Researcher: The target is a bacterial DUF721 domain-containing protein: MSNKARSGRFRTLGEAAKNLLDARLGSKLKDYEAVQAWPDAAGPKIASRCVALGIKSDILYVTVPTKVWFTELKALKKKLILNVNQRVGREVIKDIKFITGSSKRKQ

The starting nanobody, numbered sequentially along its chain, is: DVQLQASGGGSVQAGGSLRLSCVASQNIYDFPFMGWYRQVPGSQRERVALIANNLPDYAGSVEGRFTISRDNAKNSIYLQMNNLKPEDSAVYYCRALDDEAYWGQGTQVTVSS

Structure prediction before any mutation:
């Protein structure tokens, strides 16, 4: 019994490492695809001021320059989600969170 | 330095239609957001419609009846208002937004029962 458990554990560790690598690569692909799609989904004037940072938990995070921009973009959220997913060709995000850029200060 | 001129208001019976126009003094393609707002005396201005690039958005009270559009060649945005109701009576303003907000002069819309 214990010898079988050790052998299975060894194969399981190798499979676990491969599974972690595959999940990490898949997550990076979704980030890349969403960030690439954002400029076309939002249009050049919005994309020049609002940077897509990536996906976390199917939420695309996007910076906005001011509170007024936040308000306008929040009204368009549903359409922007559809445009991003349509550009990618599949559903990669379920929501967008807009955040202010004030956290860019370093020290 | 940005001037917006709204026009096309008037009086109409309930169920009728009107088309508002707003002409900008500079290229409207340069504005990430443009829209229409309305105000009745004693109330705050409320947004009626927004357009960003090709993405429109509407207040719930006008969804399905109003259509915002823009024509870059004529440097204009429009608001097509169909199936008008007395509660749509207000002064309508256009707005362009980039780093600052620019407002047009109002145009009166009056809808009679």
């Amino acid at each position: 019994m214990s010898n079988k458990a050790r052998s299975g554990r060894f194969r399981t560790l190798g499979e676990a490492a491969k599974n972690l690598l595959d999940a990490r690569l898949g997550s990076k692909l979704k980030d890349y695809e969403a960030v690439q799609a954002w400029p076309d989904a939002a249009g050049p004037k919005i994309a020049s001021r609002c940077v897509a940072l990536g996906i976390k938990s199917d939420i695309l995070y996007v910076t906005v320059p001011t509170k007024v921009w936040f308000t306008e973009l929040k009204a368009l959220k549903k359409k922007l989600i559809l445009n991003v997913n349509q550009r990618v060709g599949r559903e990669v995000i379920k929501d967008i969170k807009f955040i202010t850029g004030s956290s860019k200060r370093k020290q | 330095d940005v001037q917006l001129q709204a026009s096309g208001g008037g009086s109409v019976q309930a169920g009728g239609s009107l088309r508002l126009s707003c002409v900008a003094s500079q290229n409207i393609y340069d504005f990430p957001f443009m829209g229409w707002y309305r105000q009745v005396p004693g109330s705050q201005r409320e947004r009626v419609a927004l357009i960003a690039n090709n993405l429109p958005d509407y207040a719930g009270s006008v969804e399905g009846r109003f259509t915002i559009s823009r024509d870059n060649a004529k440097n204009s945005i429009y608001l097509q208002m169909n199936n008008l109701k007395p509660e749509d009576s207000a002064v309508y303003y256009c707005r362009a937004l980039d780093d600052e907000a620019y407002w047009g002069q109002g145009t009166q819309v009056t809808v009679s029962s």

Modeller: All structures and binding changes here are predictions, not measurements.

Researcher: With binder substitution L55F in CDR2, is predicted binding stronger or weaker?

Modeller: Weaker, so leucine stays. L55 rests against target K79 and L80, whereas phenylalanine meets L80 and N83. Despite new contacts elsewhere, binder D30 loses its salt bridge to target K45. The ring may fit this helical surface less well.

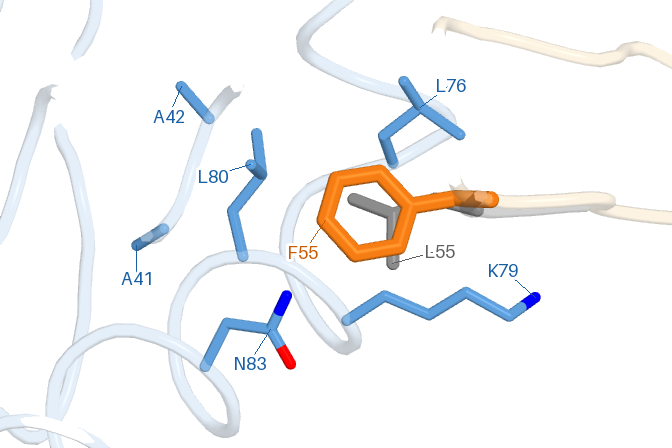
L55F is shown with the old side chain gray, the new one orange, and target residues including K79, L80 and N83 blue. The close-ups each come from a single predicted structure, whose polar contacts are dashed; a bond that most other predictions lack is treated as absent in the text.

Researcher: Is Y29S in CDR1 positive, negative or null for predicted affinity?

Modeller: Null, most likely, and it is not kept. Tyrosine lies against target K45 while serine only grazes it, suggesting that this packing contributes little.

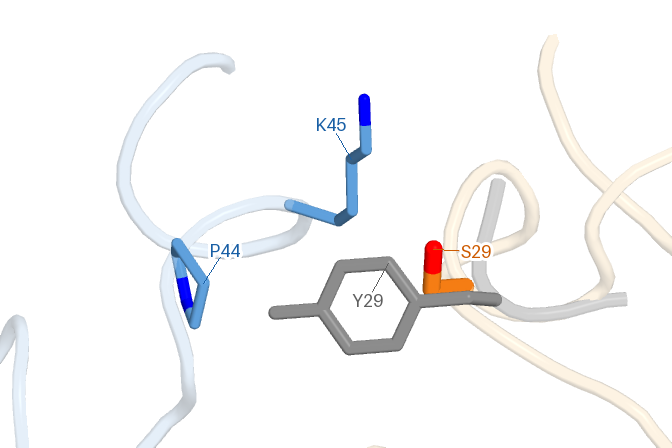
Y29S is shown with target P44 and K45.

Researcher: How would you categorise Y29S together with P32V?

Modeller: Affinity-reducing, by prediction. Valine extends this CDR1 position's contact from target W69 to K45 and I46, and S29 makes a backbone hydrogen bond to K45, but binder D30 loses its salt bridge there. More contact need not mean a better fit.

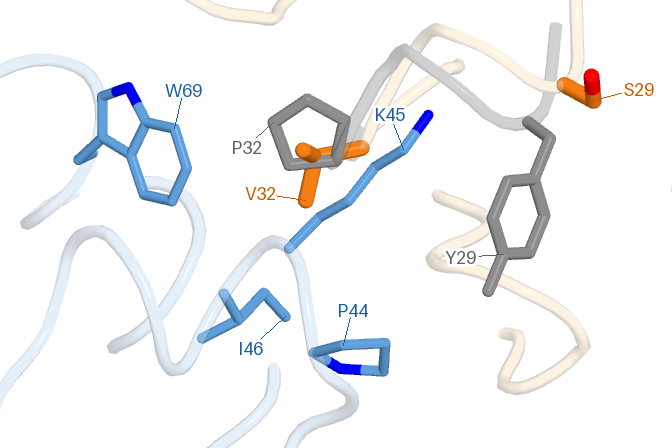
P32V and Y29S appear with target K45, I46 and W69.

Researcher: Suppose F33I, D98G and D99A were present. Would this be a poorer binder?

Modeller: Yes, a poorer one is predicted. In the parent sequence, F33 nestles among target I46, W69, E72 and L73, D98's backbone bonds to W69, and D99 pairs with R49. The mutant cannot be placed reliably, so no single substitution takes the blame.

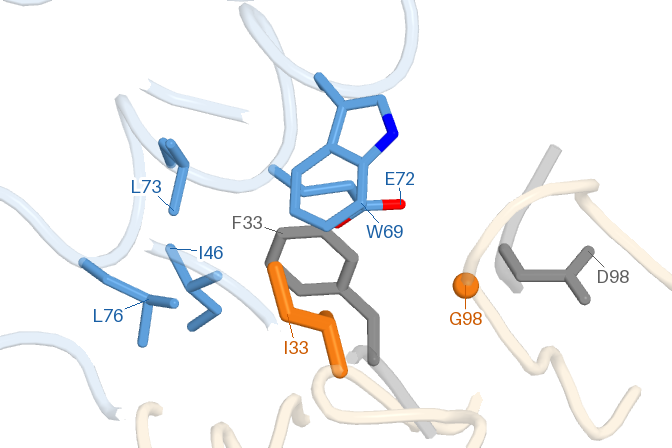
F33I and D98G appear with target I46, W69, E72 and L73.

Researcher: Is the Y29F mutant's modelled binding stronger or weaker?

Modeller: Neither; about equal, and the parent sequence stands. Phenylalanine lies against target K45 as tyrosine does, so the hydroxyl seems dispensable.

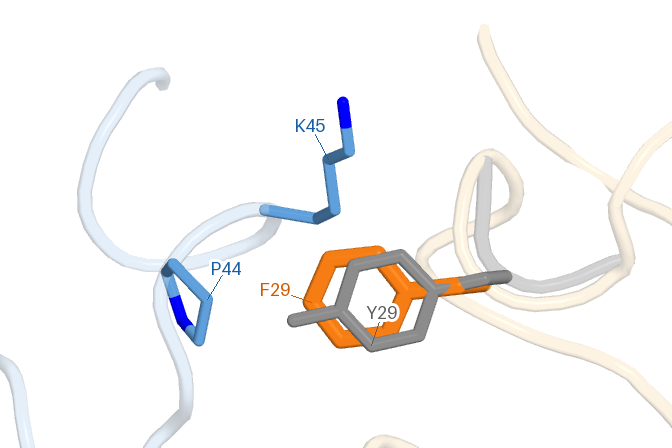
Y29F is shown with target P44 and K45.

Researcher: How do you rate P32A for predicted affinity?

Modeller: Positive, most likely, and it enters the parent sequence. Alanine keeps proline's contact with target W69. Target K45 trades its Y29 packing and D30 salt bridge for a hydrogen bond to binder D30's backbone and a salt bridge to binder D98. Removing the rigid proline may let CDR1 settle differently, though valine's result suggests the replacement should be small.

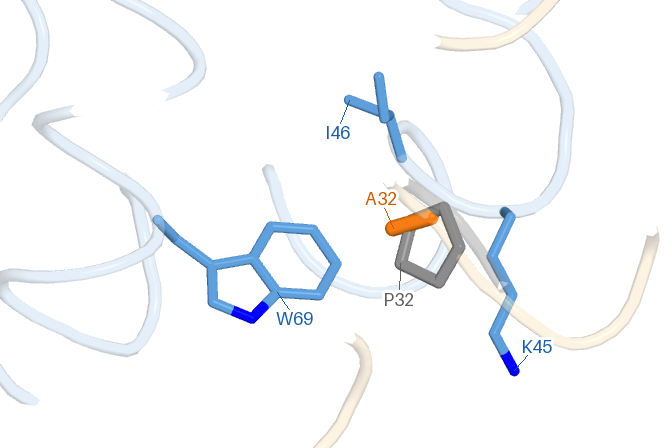
P32A is shown with target K45, I46 and W69.

Researcher: Is N53P with D98N affinity-enhancing, reducing or neutral?

Modeller: Strongly reducing, in the prediction. Asparagine at 98 in CDR3 keeps the backbone hydrogen bond to target W69 but lacks the charge for aspartate's salt bridges to K45 and R49. Proline at 53 loses a faint contact with target residues 40 to 43 and may strain CDR2. Either substitution could be responsible.

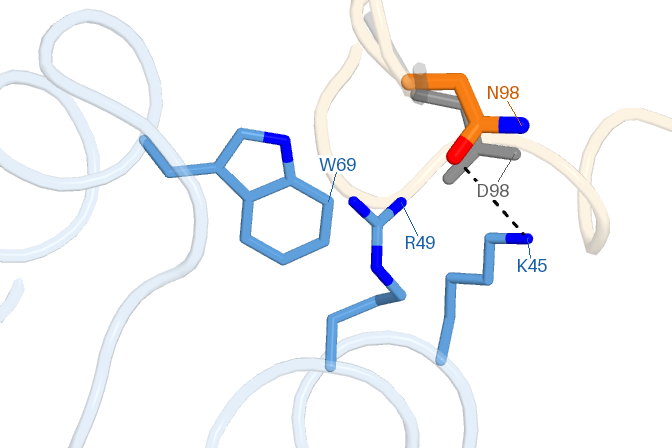
D98N is shown with target K45, R49 and W69.

Researcher: Would F33M make this a poorer binder?

Modeller: Yes, a far poorer one is expected. Methionine still reaches target W69, E72 and L73, but not I46 or L76, and binder R47 loses its salt bridge to E72. A flexible chain apparently cannot fill this largely hydrophobic patch as the flat ring does.

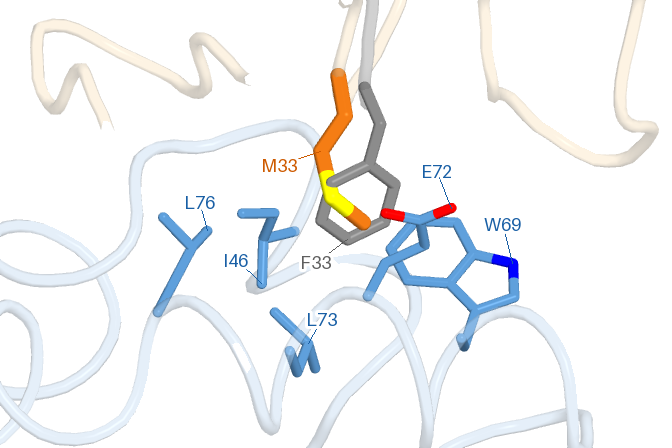
F33M appears with target I46, W69, E72, L73 and L76.

Researcher: With A32R, L50Y and D98L, is computed binding stronger or weaker?

Modeller: Much weaker. In the parent sequence, A32 touches target W69, L50 meets E72 and L76, and D98 pairs with K45 and R49. Crowding and lost charge pairing are plausible, but there is no trustworthy mutant complex to check them against.

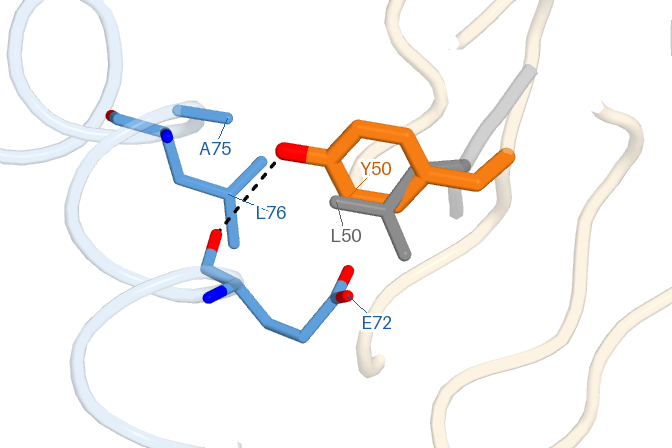
L50Y is shown with target E72, A75 and L76.

Researcher: Rate D57Y in CDR2 for predicted affinity.

Modeller: Null, most likely, so aspartate stays. Tyrosine keeps the contact with target A75 but gives up the K79 salt bridge. Binder R47 now also touches A75, which may compensate.

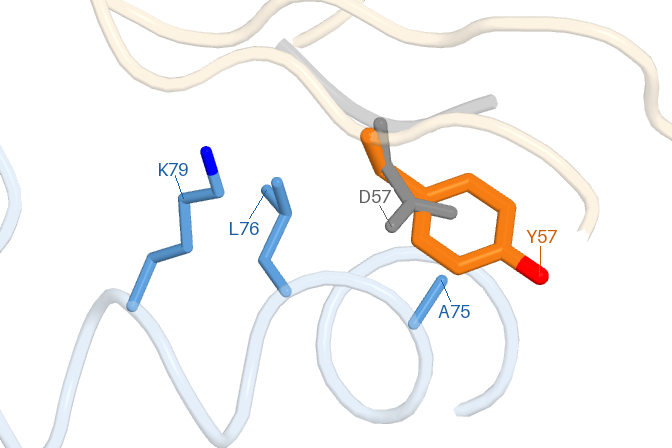
D57Y is shown with target A75, L76 and K79.

Researcher: Which category fits Y29S with N54T?

Modeller: Affinity-enhancing, as modelled, and both are carried forward. Before and after, position 29 only brushes target K45 and position 54 has no lasting contact, so the contacts do not explain the gain.

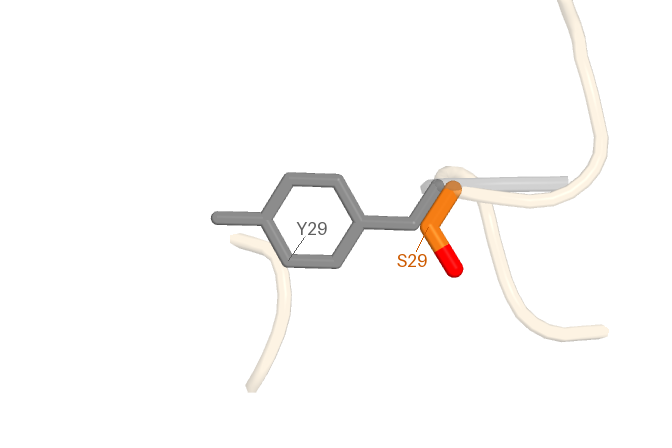
Y29S is shown with no target residue close enough to draw.

Researcher: Suppose D98G alone were added. Would binding be poorer?

Modeller: Yes, it is predicted to be. Glycine preserves the backbone hydrogen bond to target W69 but loses the salt bridges to K45 and R49, and binder D30's backbone releases K45. In this parent sequence, the negative charge seems useful.

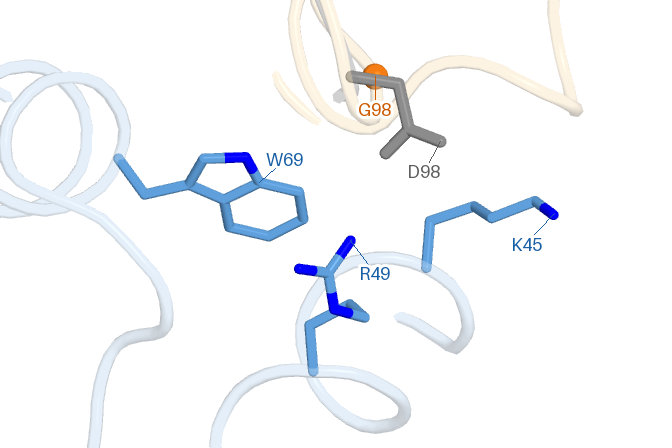
D98G is shown with target K45, R49 and W69.

Researcher: Stronger or weaker for P56I in CDR2?

Modeller: Predicted stronger, and it joins the parent sequence. Proline's backbone bonds to target K79, whereas isoleucine merely skims L76. The benefit may be indirect: binder F33 gains target L76, while binder Y37 hydrogen-bonds to target E72 and L50 packs against it. Meanwhile, binder L97 leaves E72, and D98 loses its bridge to target R49.

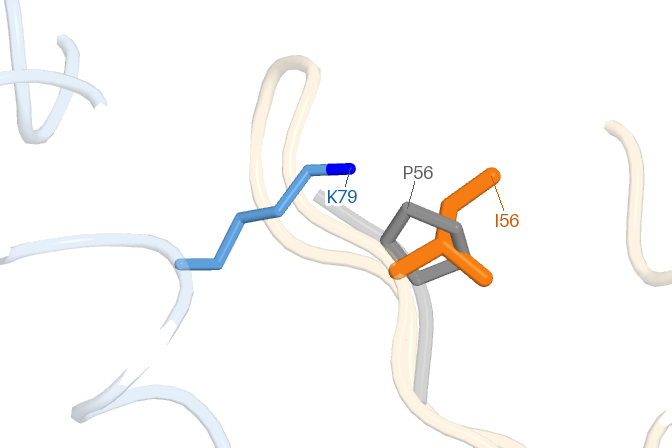
P56I is shown with target K79.

Researcher: Are S29G, F33W and L97P together positive, negative or null?

Modeller: Strongly negative for predicted affinity. Tryptophan gains target V68 but abandons I46, L73 and L76. Proline at 97 keeps target W69 and loses V68, while G29 adds a backbone hydrogen bond to K45. The larger ring may not fit phenylalanine's site, though its effect is not isolated.

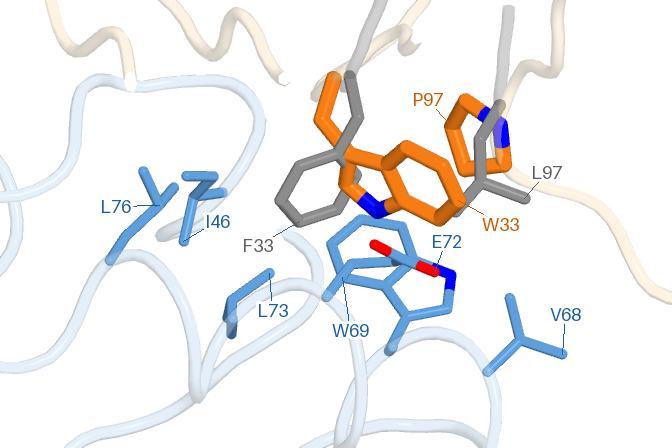
F33W and L97P appear with target I46, V68, W69, L73 and L76.

Researcher: How would you categorise A52I in CDR2?

Modeller: Sharply affinity-reducing, by prediction. Alanine sits just within reach of target I46 and L76, and the mutant has no dependable bound arrangement. Hydrophobic neighbours notwithstanding, there is probably no room for a bulky, branched side chain.

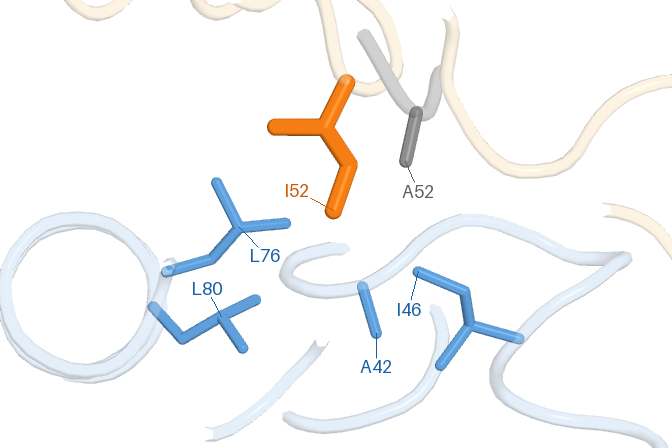
A52I appears with target A42, I46, L76 and L80.

Researcher: Would N53G give a poorer binder?

Modeller: No, it is modelled as about equally good, and is not kept. Asparagine's contact with target G43 disappears, seemingly at little cost.

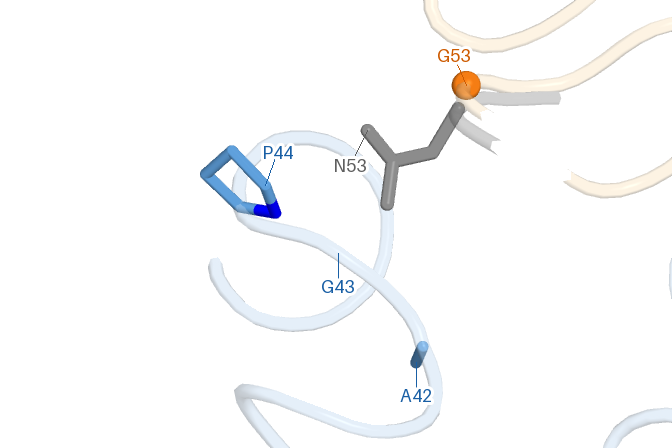
N53G is shown with target A42, G43 and P44.

Researcher: With S29A, F31A and T54L, is expected binding stronger or weaker?

Modeller: Weaker. Positions 29 and 31 lose glancing contacts with target K45, position 54 no longer brushes N83, and binder L55 comes off target K79. F31 might support the shape of CDR1, but these small changes do not identify a cause.

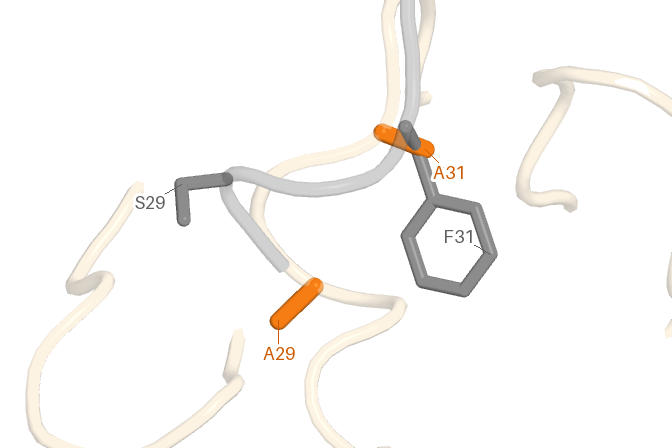
S29A and F31A are shown with the old binder laid onto the new pose and no target residue close enough to draw.

Researcher: How does D57Y rate in the current parent sequence?

Modeller: Most likely null for predicted affinity, so it is again left out. Either side chain rests on target A75. Binder R47 gains contact with A75 and a hydrogen bond to target T71's backbone, without evident benefit.

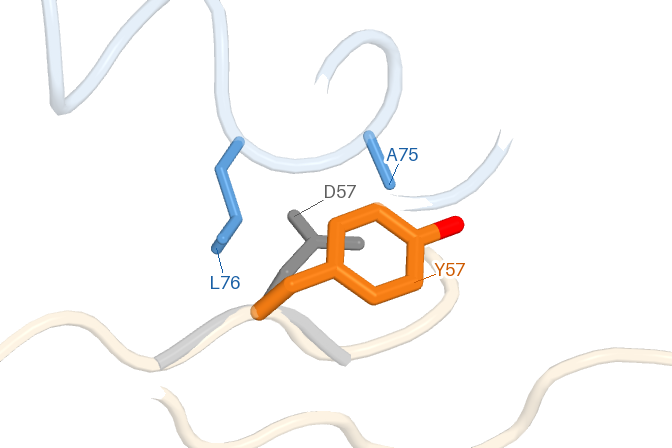
D57Y is shown with target A75 and L76.

Researcher: Categorise the mutant with N53G, L97I and D98G.

Modeller: Affinity-enhancing, as computed, and all are kept. Isoleucine retains leucine's contacts with target V68 and W69 and adds E72. Position 53 lets go of target G43, and binder D30 and L55 release target K45 and K79, respectively. G98 keeps the backbone bond to W69. D98 has no salt bridges in this parent sequence, which may make glycine less costly than before. The isoleucine may help, but no mutant tests it alone.

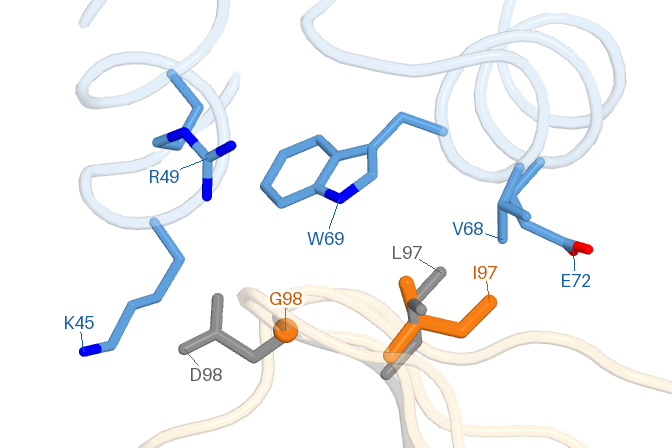
L97I and D98G appear with target K45, R49, V68, W69 and E72.

Researcher: Which design is best overall?

Modeller: That last mutant, predicted to bind far better than the start. It carries Y29S, P32A, N53G, N54T, P56I, L97I and D98G: DVQLQASGGGSVQAGGSLRLSCVASQNISDFAFMGWYRQVPGSQRERVALIAGTLIDYAGSVEGRFTISRDNAKNSIYLQMNNLKPEDSAVYYCRAIGDEAYWGQGTQVTVSS

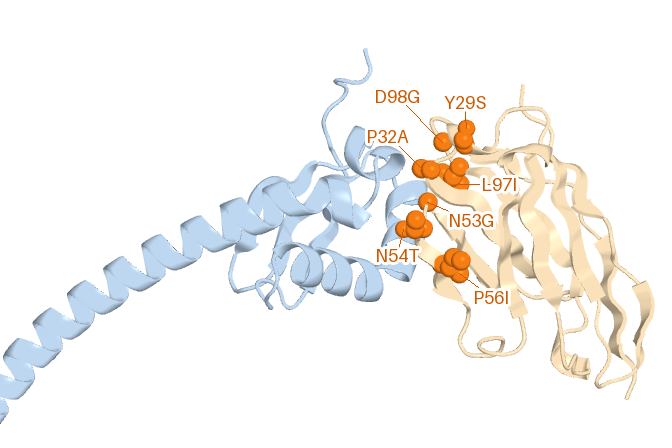
The final complex shows the target pale blue, the binder pale orange, and side chains that differ from the start as orange spheres.

Researcher: What does this target want from a binder?

Modeller: The predictions favor closely fitted hydrophobic side chains against its helices. Central is phenylalanine at binder position 33, against target I46, W69, E72, L73 and L76. Around it, they favor alanines at 32 and 52, leucines at 50 and 55 over target L76, and an aliphatic residue at 97 against V68 and W69.

The favored design also answers the target's charges. Binder Y37, R47 and R95 engage target E72, D99 pairs with R49, and D57 pairs with K79, although tyrosine is tolerated at 57 in earlier parent sequences. Binder positions 56 and 98 hydrogen-bond through their backbones.

The predictions argue against replacing F33, enlarging 52 or 55, or removing the charge at 98 while it forms salt bridges. Position 29 is forgiving, and 53 accepts glycine.